# Tuning a nanobody against a yippee-like protein

The target is a yippee-like protein from the yeast Lipomyces, or possibly one domain of it. The binder is a nanobody, numbered sequentially rather than by an antibody scheme.

Target sequence: MYQSDIAAYRCRCAQFILAITPPISNLPHRDPSICGVPSIVIPRNDGRCVFIINADRDRKPTNLRRKDGNDERWFMYHCPRCNLAVAYDTADKEAAYTYILESALLRMDVD

Starting nanobody: DVQLQASGGGSVQAGGSLRLSCVASQNLSDDYTVGWYRQVPGSQRERVALIDILMTLYAGSVEGRFTISRDNAKNSIYLQMNNLKPEDSAVYYCRASFTTTYWGQGTQVTVSS

Computed backbone of the complex, before any changes:
């Protein structure tokens, strides 16, 4: 994925949230058997995916129940304008992935 | 212009329950993120619970004890507070936000030992 594939995404309230290459449509979904909330997987520090996220990250986690019955800690990202949850990490520091809540974002620059 | 009217606060002994209500002056679309916040004098407001179009979230300190709900037919947001602790004493504010943020006037909750 080269420089011409930069995509931008906004919150439903029109606030800019994410610029990324490749577009999130080209990124894998989190395994739905583990997580019931549709999530796009952004690998951090992979070199294949470069992104900027404009959202407020919670310092304290929220506990989420996985489909396998275990709890998982989510550090939520919120739209800085309307506070809609838009993404989450599952680790406090040095997260290997950031997960996008697919339904929270709309692609910008689409005619 | 939207106005939010909070009610349902009061005094209760630890272990008791209260139900807060917040009535909006007009319908809010489901795009609004709605929630309850609380504040003690000298501290910043903290988020207690919220509902957005995707999920419901709670502060860890109230999880399992508090339940937020939303009834769009009644233009109302509720917070059911069970097993109350003295640490829950605060002014509780409802909030609704989309492109503009609206706050309720607050309702005092006091929990005695």
């Amino acid at each position: 994925m080269y420089q011409s594939d930069i995509a931008a995404y906004r919150c439903r309230c029109a606030q800019f949230i994410l610029a990324i290459t490749p577009p999130i449509s080209n990124l894998p979904h989190r395994d739905p058997s583990i997580c019931g909330v549709p999530s796009i997987v952004i690998p951090r520090n992979d070199g294949r995916c470069v992104f900027i996220i404009n959202a407020d990250r919670d310092r304290k986690p929220t506990n989420l129940r996985r489909k396998d019955g275990n709890d998982e800690r989510w550090f939520m990202y919120h739209c800085p304008r309307c506070n809609l949850a838009v993404a989450y990490d599952t680790a406090d520091k040095e997260a290997a992935y950031t997960y996008i809540l697919e339904s929270a974002l709309l692609r910008m620059d689409v005619d | 212009d939207v106005q939010l009217q909070a009610s349902g606060g009061g005094s209760v002994q630890a272990g008791g329950s209260l139900r807060l209500s917040c009535v909006a002056s007009q319908n809010l679309s489901d795009d609004y993120t709605v929630g309850w916040y609380r504040q003690v004098p000298g501290s910043q407001r903290e988020r207690v619970a919220l509902i957005d179009i995707l999920m419901t979230l709670y502060a860890g300190s109230v999880e399992g004890r508090f339940t937020i709900s939303r009834d769009n037919a009644k233009n109302s947001i509720y917070l059911q507070m069970n097993n109350l602790k003295p640490e829950d004493s605060a002014v509780y504010y409802c909030r609704a936000s989309f492109t503009t943020t609206y706050w309720g006037q607050g309702t005092q909750v006091t929990v005695s030992s």

The target's site includes loop residues Arg12, Cys13, Val37, Asp58 and Arg81 through Ala85; strand residues Thr62, Trp74, Met76, His78 and Leu101; and helical Ser103 and Ala104.

Nothing here was made or tested; all structures and binding outcomes are computed. Substitutions are always in the nanobody, and each variant is compared with the parent sequence, the best design so far.

## CDR3 and the tip of CDR2

Does T99R outperform the parent sequence?

Result: No, it is predicted to underperform. Thr99 in CDR3 rests against target Arg81, whereas the arginine variant finds no reliable binding position. Repulsion between the arginines is a possibility, but no structure confirms it.

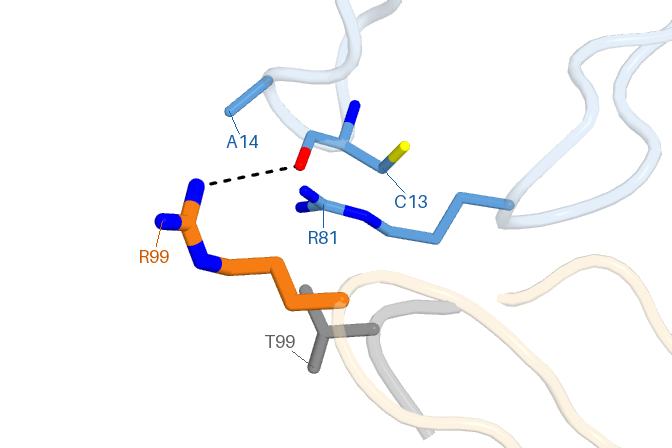
T99R near target Cys13 and Arg81, with the old side chain gray, the new one orange and target residues blue. Here and below, any dashes link polar atoms that lie close in one sampled model; the discussion ignores those that don't recur across predictions.

Is there any binding benefit from L54I+T101S?

Result: Yes, a predicted benefit, and this becomes the parent sequence. Ile54 in CDR2 lies against target Ser103 and Ala104, as leucine did, and CDR3 residue 101 still only grazes target Arg81. Binder Ser97 gains a hydrogen bond to the target's Cys82 backbone, while binder Arg95 loses one to target Asn83. Neither substitution can be credited alone.

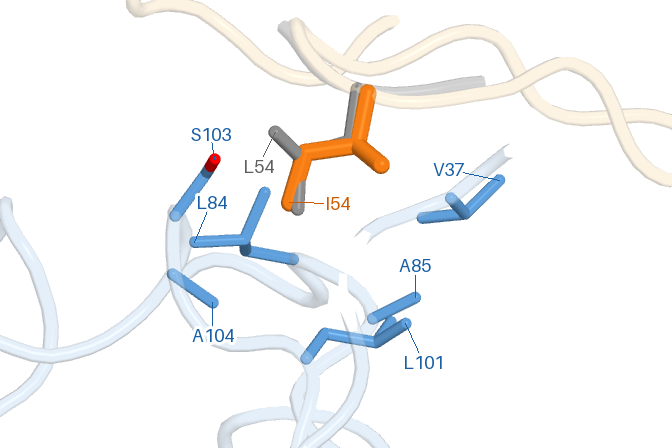
L54I beside target Leu101, Ser103 and Ala104.

How does T99R affect this new parent sequence?

Result: It probably matches the parent sequence and is not kept. Threonine and arginine both just brush target Cys13 and Arg81. The same substitution can evidently fare differently in different backgrounds.

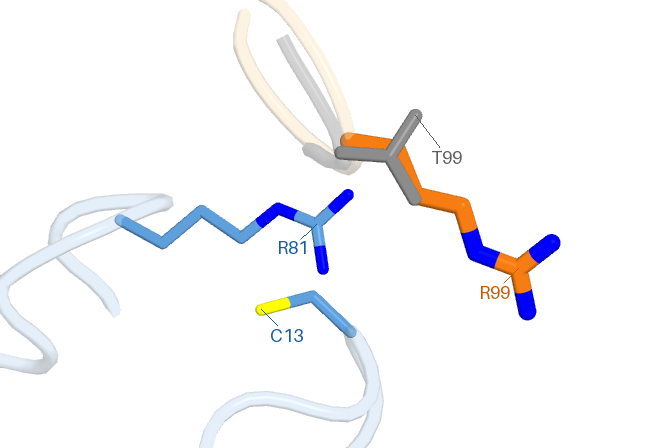
T99R beside target Cys13 and Arg81.

## The loops around target Asn83 and Arg12

Does T33G tend to improve or spoil binding?

Result: It spoils predicted binding badly. Thr33 in CDR1 sits against target Asn83, and with glycine the complex cannot be placed reliably. Removing the side chain probably costs both packing and backbone rigidity.

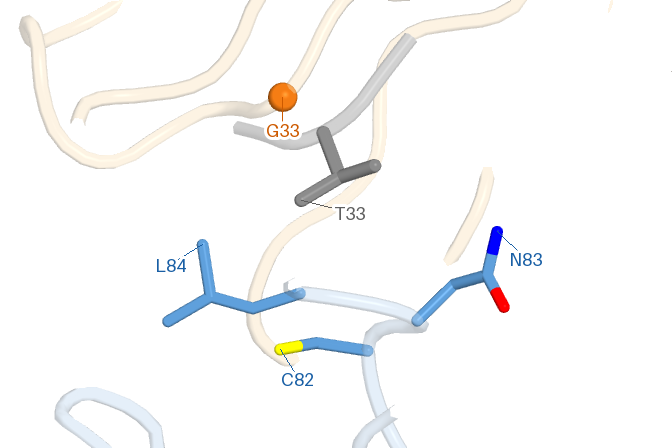
T33G facing target Cys82, Asn83 and Leu84.

Does I53P+Y58F+F98L bind better than the parent sequence?

Result: No, it is modelled to bind worse, and the nanobody shifts. In CDR2, Pro53 keeps isoleucine's contact with target Arg12 and adds Leu84, while residue 58 skims target Leu64 instead of Thr62. In CDR3, Leu98 meets target Cys82, where phenylalanine covered Arg12 and Cys13.

New contacts form with target Lys60, Thr62 and Asn63, but binder Thr33 and Tyr37 let go of target Asn83, and binder Arg47 loses its hydrogen bond to target His78. The exchange seems a poor one.

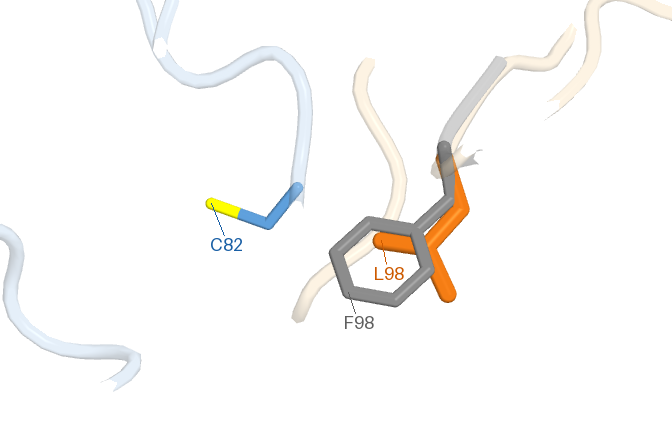
F98L near target Cys82, with the old binder laid onto the new pose.

Is anything gained from T33A+I54S+R95F?

Result: No, it is a large predicted liability, with no dependable binding arrangement. Thr33 was against target Asn83, Ile54 against Ser103 and Ala104, and CDR3's Arg95 only lightly touched Arg81 and Asn83. Shrinking the packing side chains plausibly hurts, but their effects cannot be separated from that of Phe95.

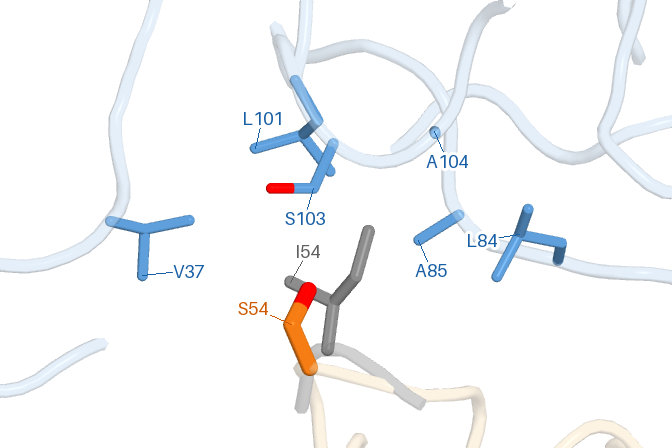
I54S near target Leu101, Ser103 and Ala104, with the variant laid onto the earlier pose.

How does D31Y+I54M+R95K compare with the parent sequence?

Result: It is expected to fall far short, and its placement is uncertain. Tyrosine cannot make the salt bridge that CDR1's Asp31 formed with target Arg12. Methionine puts a flexible chain where Ile54 met target Ser103 and Ala104, while Lys95 retains the positive charge. Any of these could contribute.

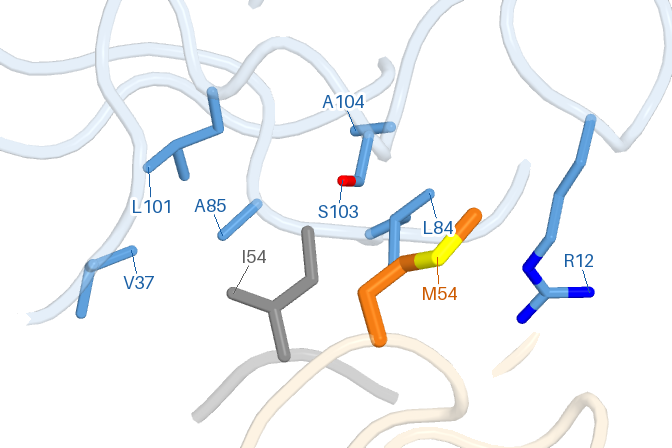
I54M among target Arg12, Leu84, Ser103 and Ala104.

## CDR2 along the target's loop and strands

Does D52W+R95H+F98Y help or harm binding?

Result: It does great harm in the prediction, leaving no credible complex. Asp52 in CDR2 nestled against target Leu84 and hydrogen-bonded to the Ala85 backbone, a role that bulky tryptophan probably cannot fill. Peripheral Arg95 and the Phe98 ring over target Arg12 and Cys13 also change, so the cause stays open.

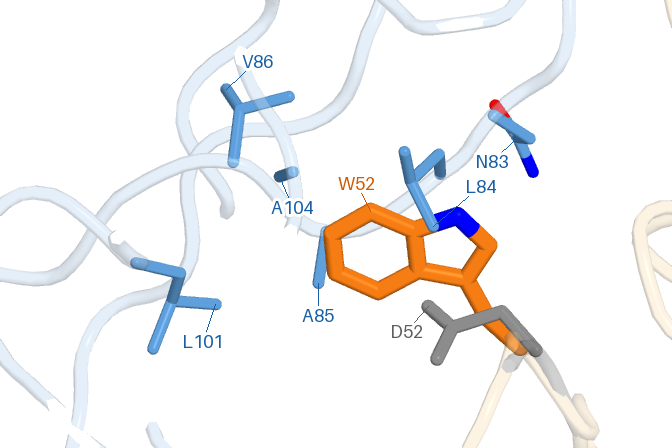
D52W near target Leu84 and Ala85, with the variant laid onto the earlier pose.

Does L57P outperform the parent sequence?

Result: No, it is predicted to underperform. Leu57 in CDR2 makes a hydrophobic contact with target Met76, and the proline variant has no well-defined position on the target. Proline's shorter reach or its constraint on the backbone may be responsible.

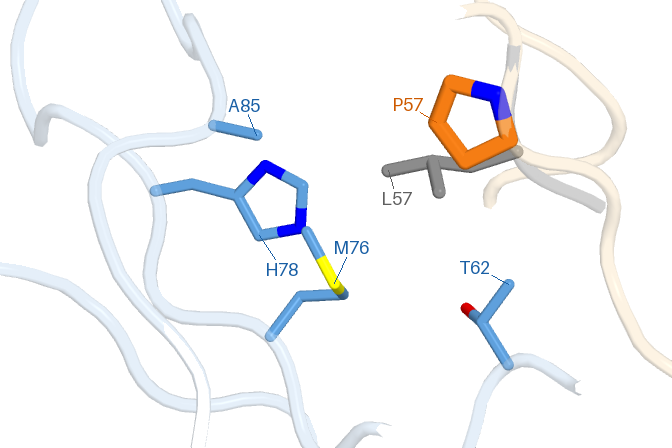
L57P near target Thr62, Met76 and His78.

Does L50N bring any binding benefit?

Result: Yes, a large predicted benefit, making this the parent sequence. Leu50 in CDR2 hardly reached target His78 and Asn83, whereas Asn50 hydrogen-bonds to Asn83. An amide, able to donate and accept hydrogen bonds, probably suits this polar spot better than a hydrocarbon. Binder Ile54 also gains contact with target Leu84, although binder Asp31 loses its salt bridge to target Arg12.

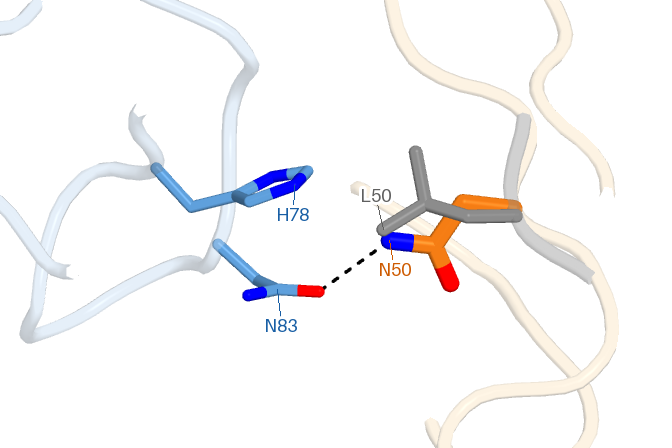
L50N beside target His78 and Asn83.

What does D52V+T99D do to binding?

Result: It probably underperforms the parent sequence by a wide margin, with no trustworthy placement. Valine's side chain cannot reproduce Asp52's hydrogen bond to the target's Ala85 backbone. Thr99 had only slight contact with target Cys13 and Arg81, so position 52 is the likelier cause, though it is not isolated.

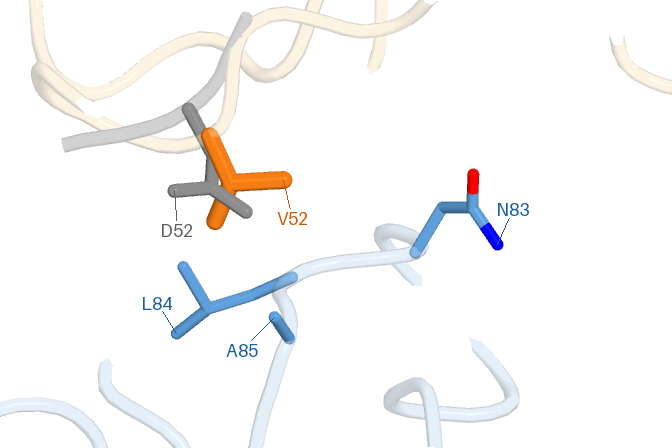
D52V near target Leu84 and Ala85, with the variant laid onto the earlier pose.

Does N50L+I54F+M55L tend to improve or spoil binding?

Result: It tends to spoil it in the model. Residue 50 trades its hydrogen bond to target Asn83 for simple packing. Phe54 keeps isoleucine's partners and adds target Arg12, and the Asp31 salt bridge returns. However, CDR2's Met55 lay against target Val37, Trp74, Ala85 and Leu101, a patch that leucine only skims. The losses at 50 and 55 may outweigh the gains.

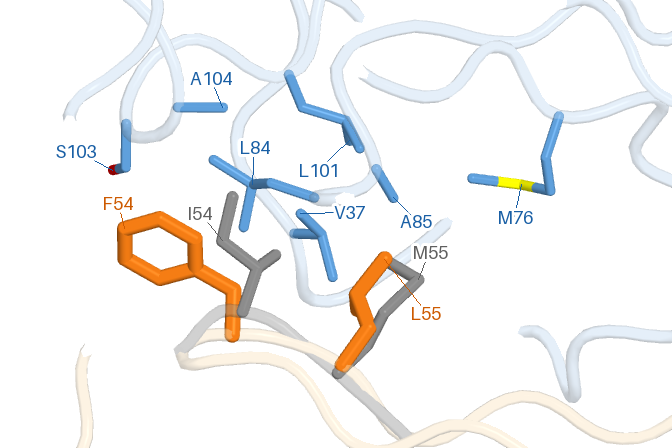
I54F+M55L among target Val37, Leu84, Ala85, Leu101 and Ala104.

Does N50L+I54L+T99R bind better than the parent sequence?

Result: No, its computed binding is far worse. Leu50 gives up the hydrogen bond to target Asn83, and Leu54 exchanges target Leu84 for Leu101. Where Thr99 made light contact, Arg99 brings a like charge close to target Arg81. Undoing the L50N gain could explain much of the drop, and repulsion may add to it.

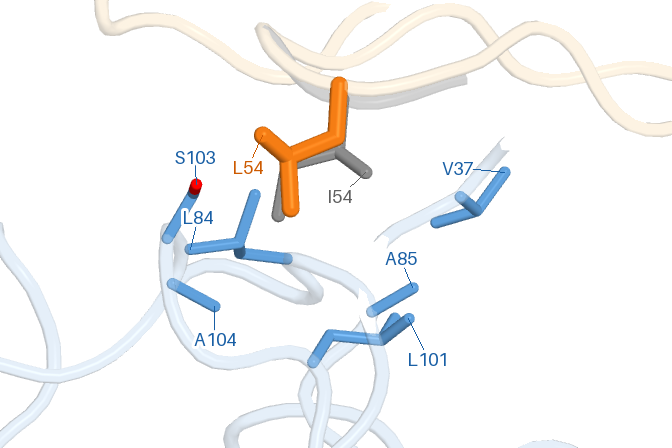
I54L among target Leu84, Leu101, Ser103 and Ala104.

## From the center of the site to its edges

Is there a benefit from T33D+Y58K?

Result: None. It is a severe predicted liability, and no convincing complex emerges. Thr33 here hydrogen-bonded to the target's Cys82 backbone and leaned on Asn83, while Tyr58 bonded through its backbone to target Thr62. Aspartate, like glycine and alanine, lacks threonine's hydroxyl and branched shape. That may be the problem, though Lys58 could share the blame.

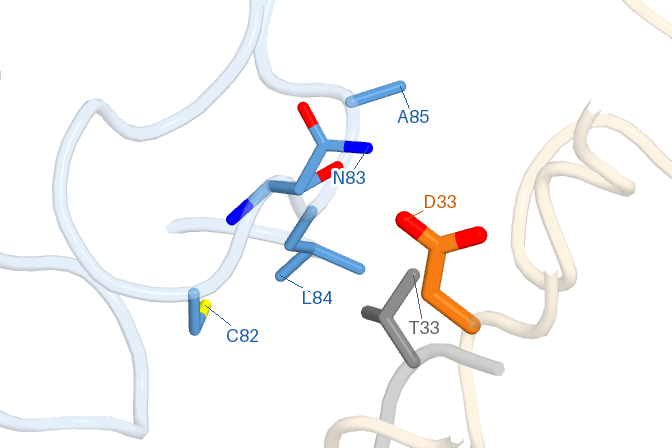
T33D facing target Cys82, Asn83 and Leu84.

How does L57I+S101G affect the binder?

Result: It is predicted to match the parent sequence, which stays. Ile57 keeps leucine's contact with target Met76 and adds Thr62, while Gly101 drops serine's faint touch on target Arg81. Binder Met55 loses target Val37 and Leu101, so gains and losses may cancel.

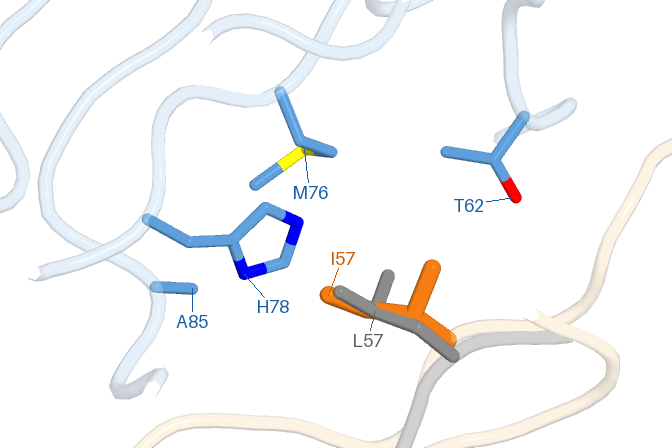
L57I beside target Thr62 and Met76.

Does D30E+T99R+T100D improve or spoil binding?

Result: It improves predicted binding and is kept. Residues 30 in CDR1 and 100 in CDR3 have no lasting target contact before or after. Unlike the loosely touching threonine, Arg99 settles against target Cys13 and Arg81, hydrogen-bonding to the Cys13 backbone and, through its own backbone, to Arg81. The Asp31 salt bridge to target Arg12 also returns. Neighboring Asp100 might offset the added positive charge, but no variant isolates that effect.

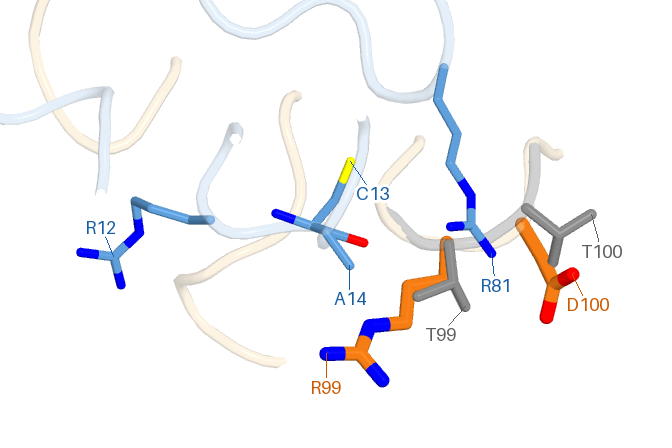
T99R+T100D near target Arg12, Cys13 and Arg81.

## What this target wants from a binder

The best design carries D30E+L50N+L54I+T99R+T100D+T101S. It has a confidently modelled interface and is predicted to bind far better than the starting nanobody.

Final nanobody: DVQLQASGGGSVQAGGSLRLSCVASQNLSEDYTVGWYRQVPGSQRERVANIDIIMTLYAGSVEGRFTISRDNAKNSIYLQMNNLKPEDSAVYYCRASFRDSYWGQGTQVTVSS

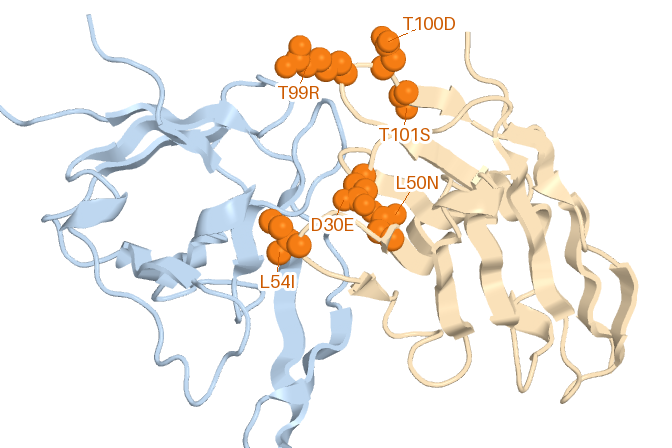
The final complex, with the target pale blue, the binder pale orange and side chains that differ from the start as orange spheres.

The predictions favor compact polar side chains around the target's Cys82 to Ala85 loop. Binder Thr33, Asp52 and Ser97 hydrogen-bond to its backbone, and framework Tyr37 bonds to target Asn83. Asparagine at binder position 50 gives the clearest single gain, although its hydrogen bond is not among the final contacts.

Hydrophobic side chains are favored along the rest of CDR2: Ile54 against target Leu84, Leu101 and Ala104; Met55 against Val37, Trp74 and Ala85; and leucine, or perhaps isoleucine, at 57 against Met76. Binder Ile53 and Phe98 cover target Arg12, which pairs with binder Asp31, while framework Arg47 pairs with target Asp58.

The predictions argue against glycine at 33, proline at 57 and a return to leucine at 50. Replacing Asp52 also looks risky, though it is only tried alongside other substitutions. Arginine at 99 depends on its background, and appears in an improved design only together with Asn50, Glu30 and Asp100.